# Mutating a minibinder against Trafficking protein particle complex subunit 2-like protein

The binder covers a surface of Trafficking protein particle complex subunit 2-like protein made of a helix face, neighbouring strands and nearby loops. No design here has been made or assayed; all structures and binding outcomes are computed.

Target: MAVCIAVIAKENYPLYIRSTPTESELKFHYMVHTSLDVVDEKISAMGKALVDQRELYLGLLYPTEDYKVYGYVTNSKVKFVMVVDSSNTALRDNEIRSMFRKLHNSYTDVMCNPFYNPGDRIQSRAFDTMVTSMMIQVC

Starting binder: SESLIEKFVKSILKRQKRQYKKNSDKAEMYYYAISWFEFEFGEEGLKVAKKVISKEELEEILNSDNEKAKKLAKKVLEQ

The two are predicted to dock like this:
């Protein structure tokens, strides 16, 4: 189960952030914000690998004592960030990859809506529903 | 004492400034930073933006040709 899911524009401002409704919510948003330095570093390091566009998953950006932060980047340089509780041993690397692919597909559906202006905040109920499923369900 | 919101706002602003090259479009940089403040905290974010961004910097934005940034700077000044 993810405790925070974010979609960040290439200019590093939020298009979407959702976290569990706890007093830790702002901490998770701050972790997303600070992770962007690591994301940008990994994008620079992967330069040529991103040219063929087959390796969009950035993997673990950094762990903390209680959380792990994972990253993913699209061809348009939109970034997905996911915060997972470190105690959640059910979420393996393959499950995290699968969650990012679902998130990417849902993001693509948002982009296909002719009334959505790229760079605007995401206000899609379908996208919100898919994010909810990732924050509640594990496996 | 510095509030949690003020710490967050300062951190976002610092990151956005690092991302933009020296002498790049300053109005655009502030637009993205203040957009994050408003996204996270609404009007409280704009109030803190007024505290941490100098009046001179806000006036520079108002004199720019960036209409989105000018609108947001006006919101900040109205706080």
């Amino acid at each position: 189960m993810a405790v925070c899911i974010a979609v960040i524009a290439k200019e590093n401002y939020p298009l979407y952030i959702r976290s569990t409704p706890t007093e830790s919510e702002l901490k998770f948003h701050y972790m997303v914000h600070t992770s962007l330095d690591v994301v940008d570093e990994k994008i620079s390091a992967m330069g040529k690998a991103l040219v063929d566009q087959r390796e969009l998953y950035l993997g673990l950006l950094y762990p903390t004592e209680d959380y792990k932060v994972y990253g993913y980047v699209t061809n348009s340089k939109v970034k997905f960030v996911m915060v997972v509780d470190s105690s959640n041993t059910a979420l393996r690397d393959n499950e995290i990859r699968s969650m990012f692919r679902k998130l990417h597909n849902s993001y693509t559906d948002v982009m296909c809506n002719p009334f959505y202006n790229p760079g605007d905040r995401i206000q899609s109920r379908a996208f919100d529903t898919m994010v909810t499923s990732m924050m509640i369900q594990v496996c | 004492s510095e509030s949690l919101i003020e710490k967050f706002v300062k951190s976002i602003l610092k990151r956005q400034k690092r991302q933009y090259k020296k002498n790049s479009d300053k109005a655009e940089m502030y637009y993205y930073a203040i957009s994050w403040f408003e996204f996270e905290f609404g009007e409280e974010g704009l109030k803190v933006a007024k505290k941490v961004i100098s009046k001179e910097e806000l006036e520079e934005i108002l004199n720019s040709d960036n209409e989105k940034a000018k609108k947001l700077a006006k919101k900040v000044l109205e706080q």

Binder helix 1 lies along the target helix, from L26 to D37, while binder helix 2 reaches target E11 to I17 and R121. Every mutation is in the binder. Each variant is built on and compared with the reference, the best design so far, initially the starting binder.

## Q16M and E40F

For predicted binding, Q16M with E40F is strongly detrimental. Binder Q16 hydrogen-bonds to the backbone of target E11 and N12, and binder E40 to target H29. Neither new side chain can make such bonds, but the variant cannot be placed reliably, so the cause is uncertain.

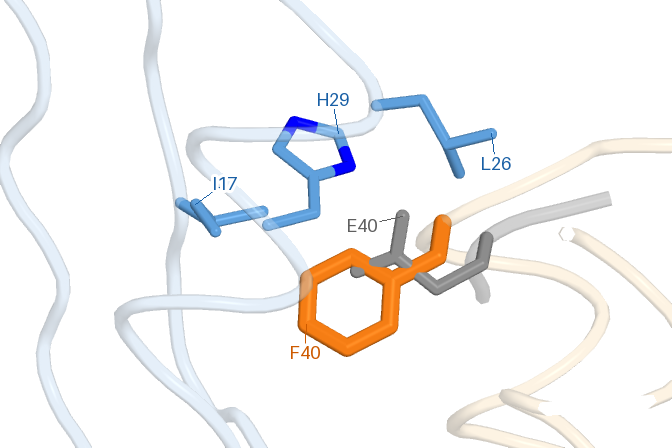
E40F near target I17, L26 and H29, with the old side chain gray, the new one orange and target residues blue. Here and below, any dashes link polar atoms that lie close in one sampled model; the discussion ignores those that don't recur across predictions.

## W36T and E40F

If W36T and E40F were made, binding would probably improve. Binder W36 spreads across target N12, Y13, P14, H33 and L36, whereas T36 touches only P14. Binder F40 rests against target P14, I17 and H29, with a backbone hydrogen bond to H29. The small threonine may leave room for the phenyl ring on this largely nonpolar patch. Both mutations enter the reference.

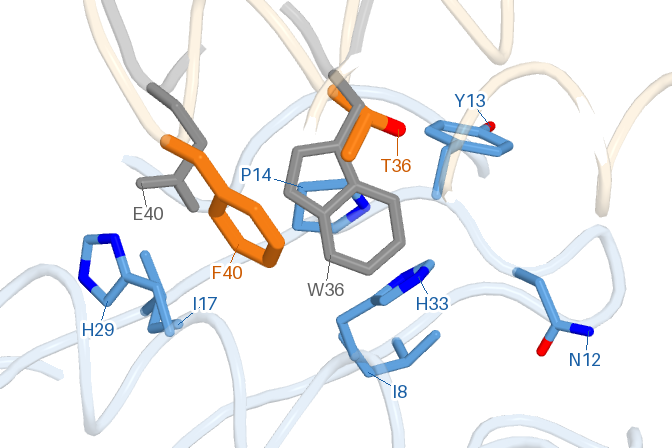
W36T and E40F beside target N12, Y13, P14, I17, H29 and H33.

## S11E, Q16M, Q19R and F39M

With S11E, Q16M, Q19R and F39M, modelled binding rises. Binder position 11 trades a hydrogen bond to target H33 for contact with Y30, and binder M16 gives up the glutamine's hydrogen bonds to lie against target H33. Binder R19 forms a salt bridge with target D40, despite the like charge of K79 nearby. Binder M39 keeps target P14, Y16 and R121 but releases L15 and I17.

No single mutation can take the credit, and all four carry forward. The reference now holds both Q16M and E40F, so their effect appears to depend on the surrounding residues.

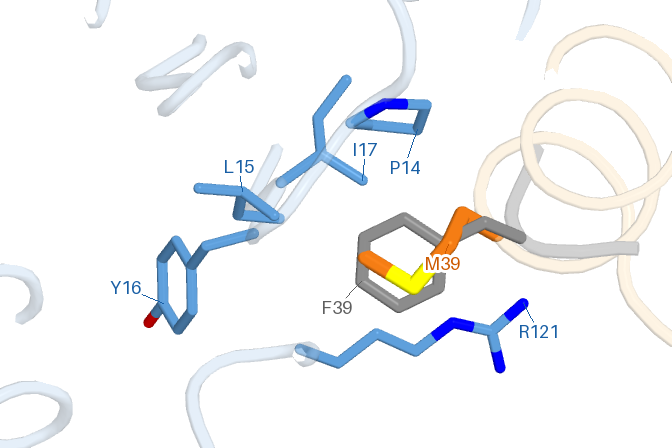
F39M beside target P14, L15, Y16, I17 and R121.

## N23E

Provided N23E is present, the binder's hold is predicted to tighten. Neither side chain steadily touches the target, so any effect is probably indirect. Nearby, binder M16 now meets target N12, and binder R19 gains hydrogen bonds to the backbone of target K10 and E11. N23E joins the reference.

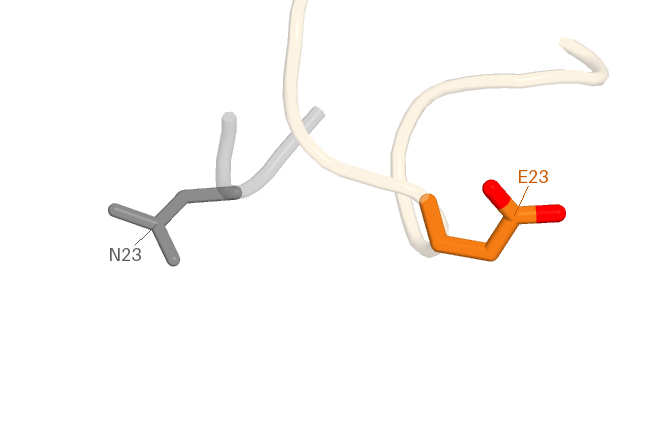
N23E, with the old binder overlaid on the new pose and no target residue near enough to draw.

## M16W and M39E

With M16W and M39E, the predicted hold loosens sharply, and no dependable complex emerges. Tryptophan may be too bulky beside target N12, or glutamate may be ill suited to target P14 and Y16, even with R121 close by. The reference stands.

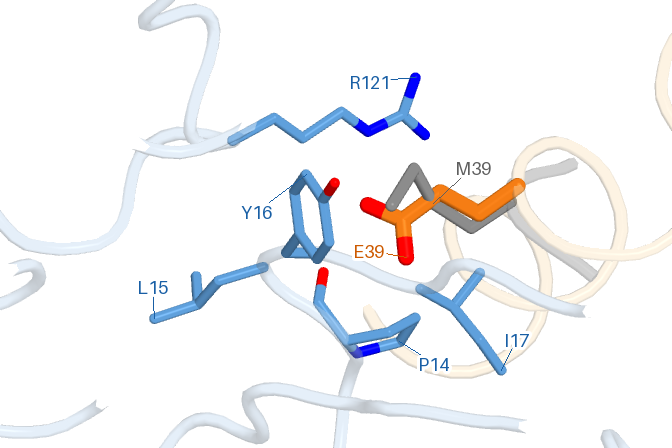
M39E, overlaid on the earlier design's pose, near target P14, Y16 and R121.

## F8Q, E11D, M39R and F41W

As far as modelled binding goes, F8Q, E11D, M39R and F41W together are very harmful. Binder Q8 loses target L26, and W41 only grazes it, so this leucine sheds hydrophobic cover. Binder R39 hydrogen-bonds to the backbone of target P14 but brings positive charge near R121. Binder D11 adds a hydrogen bond to target Y30, which does not rescue the set.

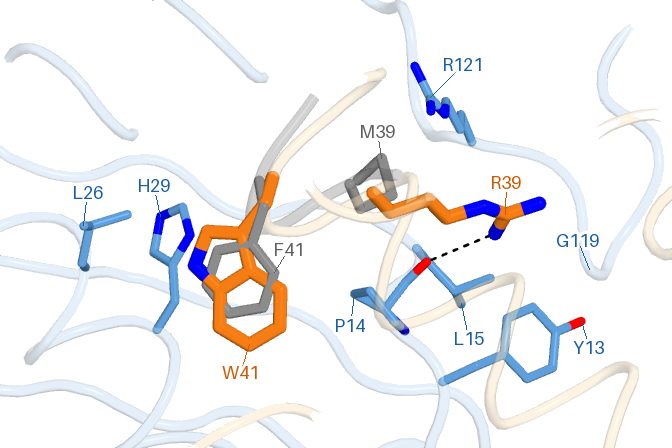
M39R and F41W among target Y13, P14, L26, H29 and R121.

## M16A and T36Y

If M16A and T36Y were made, binding would probably be badly compromised. Binder A16 no longer reaches target N12. Binder Y36 extends from P14 to target I8, N12, Y13, I17 and H33, but binder I5 loses target L26, and binder E11 and I12 lose target Y30. The large ring may be displacing helix 1, though the alanine could also contribute.

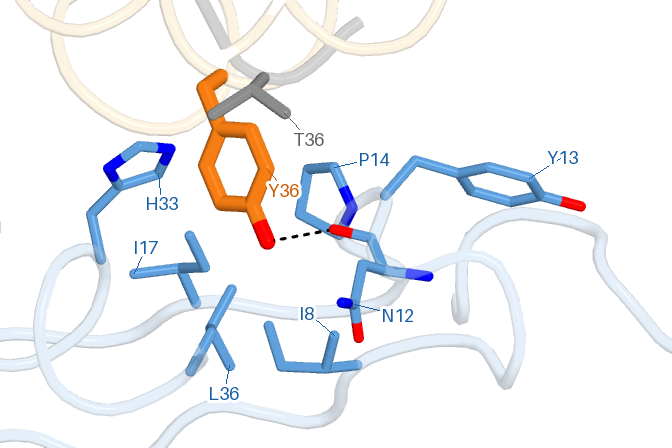
T36Y among target I8, N12, Y13, P14, I17 and H33.

## E38I

On trying E38I, predicted binding drops steeply. Binder E38 forms a salt bridge with target R121, while isoleucine finds no lasting partner. The hydrogen bond from binder S35 to that arginine also disappears. Losing the charge pair is the likely cost.

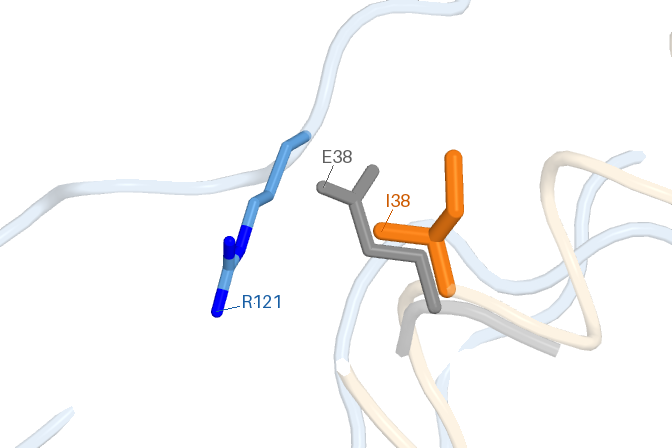
E38I beside target R121.

## F40L

Provided F40L is present, the hold is expected to loosen. Leucine keeps target I17 and H29, including the backbone hydrogen bond, but loses P14. Binder R19 also slips off target E11, and binder Y31 off target Y13. The larger, flat phenyl ring seems to span this patch better, so F40 stays.

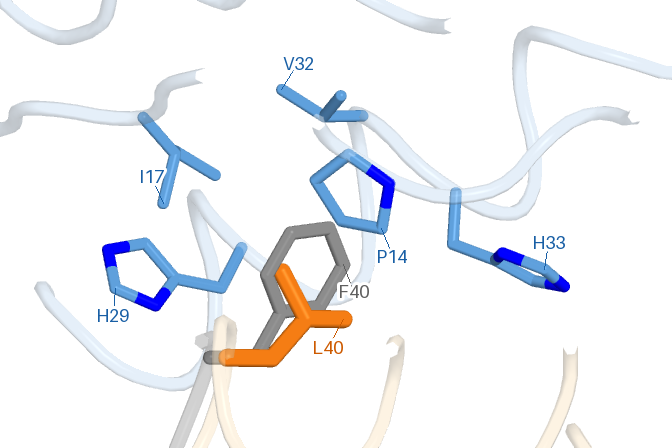
F40L near target P14, I17, H29, V32 and H33.

## I5V, R15K, R19E and M39W

With I5V, R15K, R19E and M39W, the modelled hold is far looser, and the binder's position is unresolved. In the reference, binder R15 and R19 pair with target D37 and D40. Lysine keeps its charge, but R19E would face D40 with another acid, a plausible penalty. A shorter residue at target L26 or a bulkier one at P14 may also matter.

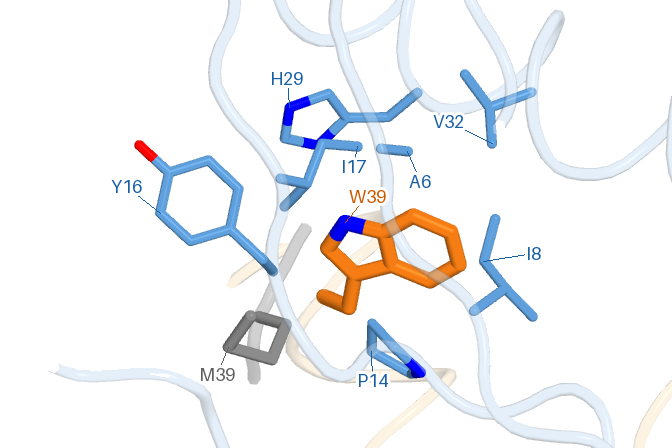
M39W near target I8, P14, Y16, I17 and H29.

## E11L, I12T, M16L and M39I

For binding, E11L, I12T, M16L and M39I are predicted to be severely detrimental. No trustworthy arrangement is available to explain why. Threonine offers less nonpolar surface to target Y30 and H33 than binder I12, and branched residues may fit poorly where the flexible methionines sit.

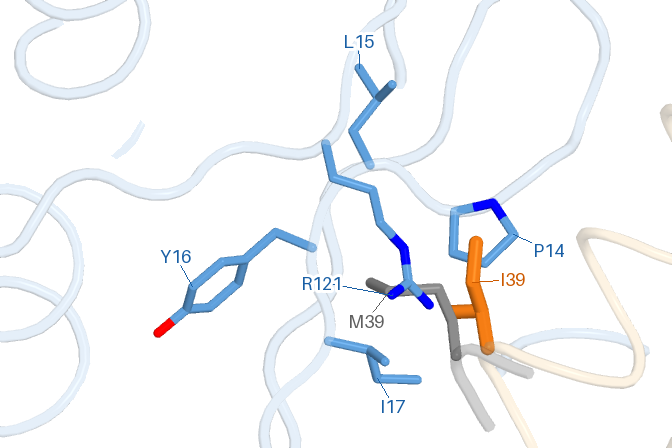
M39I near target P14, L15, Y16, I17 and R121.

## E11S and F40I

If E11S and F40I were made, binding would probably suffer greatly. The complex is too uncertain to read. E11S restores the starting serine beside target Y30, while F40I removes the ring from target P14, I17 and H29. The result agrees with F40L without isolating position 40.

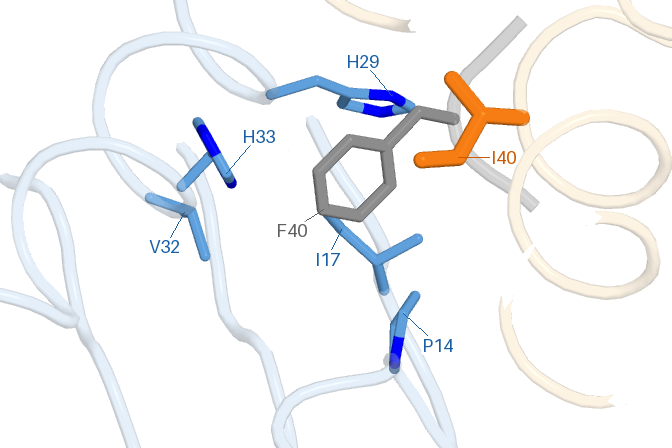
F40I near target P14, I17, H29, V32 and H33.

## T36W

When T36W is tried, computed binding falls a long way. The restored tryptophan reaches beyond P14 to target I8, Y13, V32, H33 and L36, and hydrogen-bonds to the N12 backbone. Yet binder I5, I12 and M16 lose target L26, Y30 and N12, respectively. This single mutation echoes T36Y: with F40 in place, bulk here seems to unseat helix 1, outweighing the local gains.

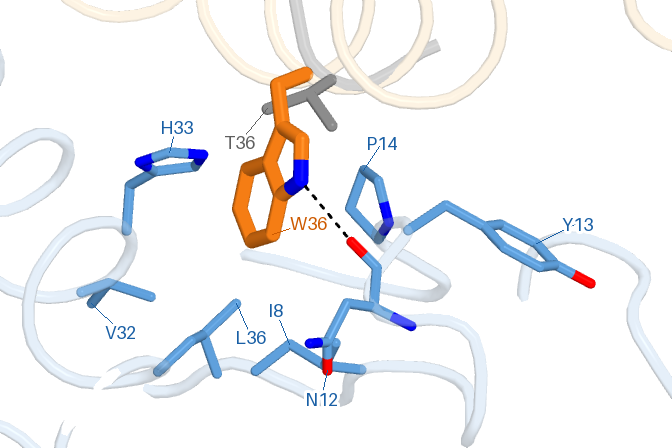
T36W among target I8, N12, Y13, P14, V32, H33 and L36.

## E11I and T36L

Provided E11I and T36L are present, the hold is predicted to weaken drastically. The binder has no credible placement. Leucine may crowd target P14, as the aromatics seem to, but replacing the binder's glutamate at target Y30 could equally be responsible.

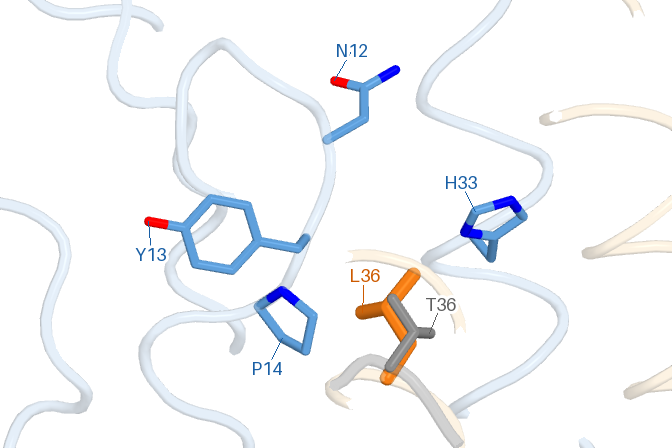
T36L, overlaid on the earlier design's pose, near target N12, Y13, P14 and H33.

## E38D and E57T

With E38D and E57T, the predicted hold is essentially unchanged. Aspartate keeps the salt bridge to target R121, and binder position 57 has no steady target contact either way. Binder S35 loses its hydrogen bond, as with E38I, suggesting that the charge matters more. Neither mutation is kept.

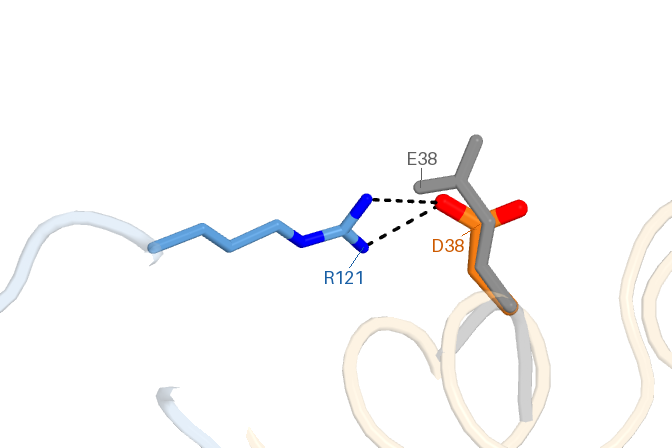
E38D beside target R121.

## E11I, R19Y, Y20H and F40Q

As far as predicted binding goes, E11I, R19Y, Y20H and F40Q are highly unfavorable, leaving no reliable structure. They remove the binder's charged partner for target D40, replace the tyrosine bonded to the target E11 backbone, and put a polar amide by target P14 and I17. Their shares cannot be separated.

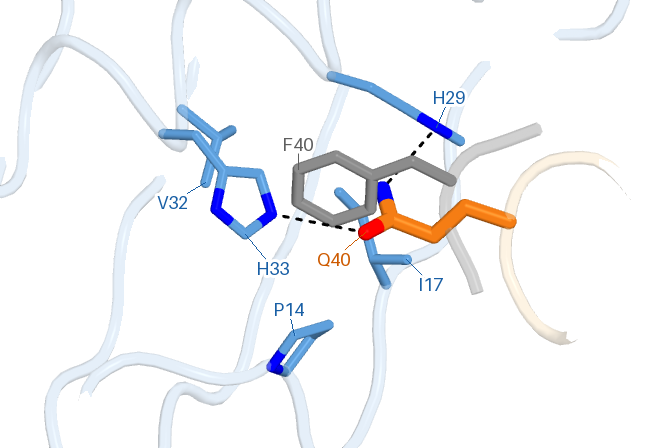
F40Q near target P14, I17, H29, V32 and H33.

## E11N and I12V

If E11N and I12V were made, binding would probably be much weaker. Binder N11 hydrogen-bonds to target H33 and V12 still touches it, but both leave target Y30. Binder F8 also loses target L26, and binder R15 loses T34. The shorter side chains appear to let helix 1 shift.

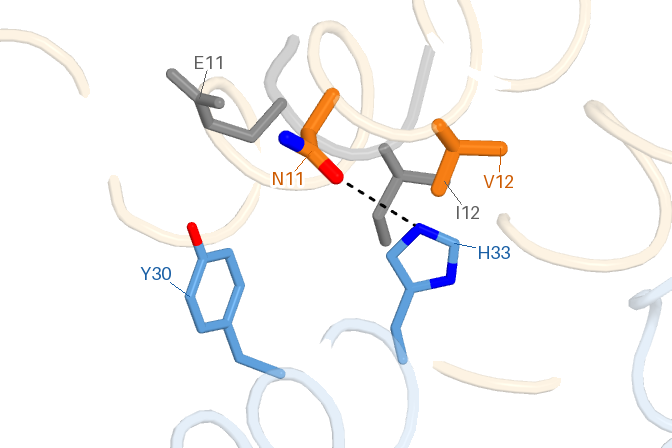
I12V and E11N beside target Y30 and H33.

## K68G

On trying K68G, modelled binding drops. Binder K68, in helix 5, only brushes target D120, and glycine makes no stable contact. Binder S35 also loses its bond to target R121. These small changes explain little; weaker charge attraction or a less stable helix may contribute.

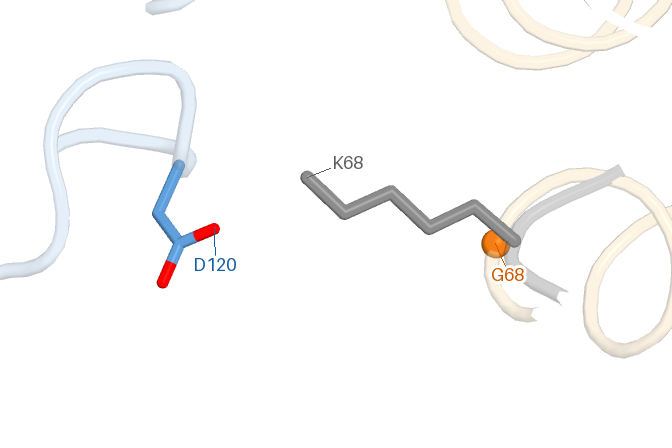
K68G near target D120.

## E11I and I12S

Provided E11I and I12S are present, the hold is expected to loosen greatly. Again, the binder cannot be positioned with any certainty. Serine would strip nonpolar bulk from target Y30 and H33, but position 12 never changes without position 11, so the cause remains open.

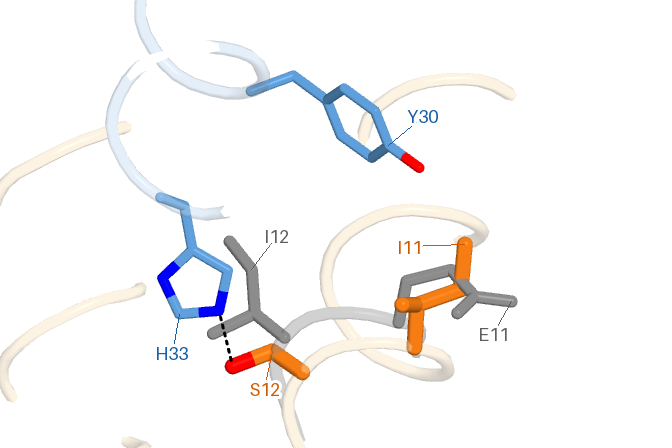
I12S and E11I near target Y30 and H33.

## The resulting design

The best design is the reference established by N23E, carrying S11E, Q16M, Q19R, N23E, W36T, F39M and E40F. Its predicted binding is far better than the starting binder's, and its interface is modelled with confidence.

Final binder: SESLIEKFVKEILKRMKRRYKKESDKAEMYYYAISTFEMFFGEEGLKVAKKVISKEELEEILNSDNEKAKKLAKKVLEQ

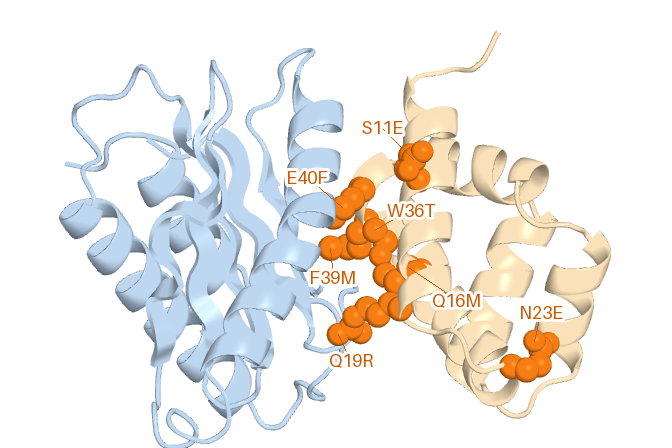
The final complex, with the target pale blue, the binder pale orange and side chains that differ from the start as orange spheres.

## What this target wants

The predictions favor hydrophobic cover along the target helix: binder L4, I5, F8 and F41 against target L26, and binder F8 and I12 against target Y30. Binder E11 also lies there, although its role is never isolated. Over target P14, I17 and H29, they favor phenylalanine at binder position 40 alongside a small threonine at 36. Flexible methionines at binder positions 16 and 39 meet target N12 and the P14/Y16 patch.

Complementary charges surround this core. The clearest case is an acid at binder position 38 facing target R121. Binder R15 and R19 pair with target D37 and D40, with support only from combined mutations. Binder E23 and K68 are favored despite little or no direct contact.

The predictions argue against large aromatics at 36 beside F40, losing the ring at 40 or the charge at 38, and, less certainly, shrinking 12 or making 19 acidic. Extra contacts at one position are a poor trade when helix 1 loses its seat on the target.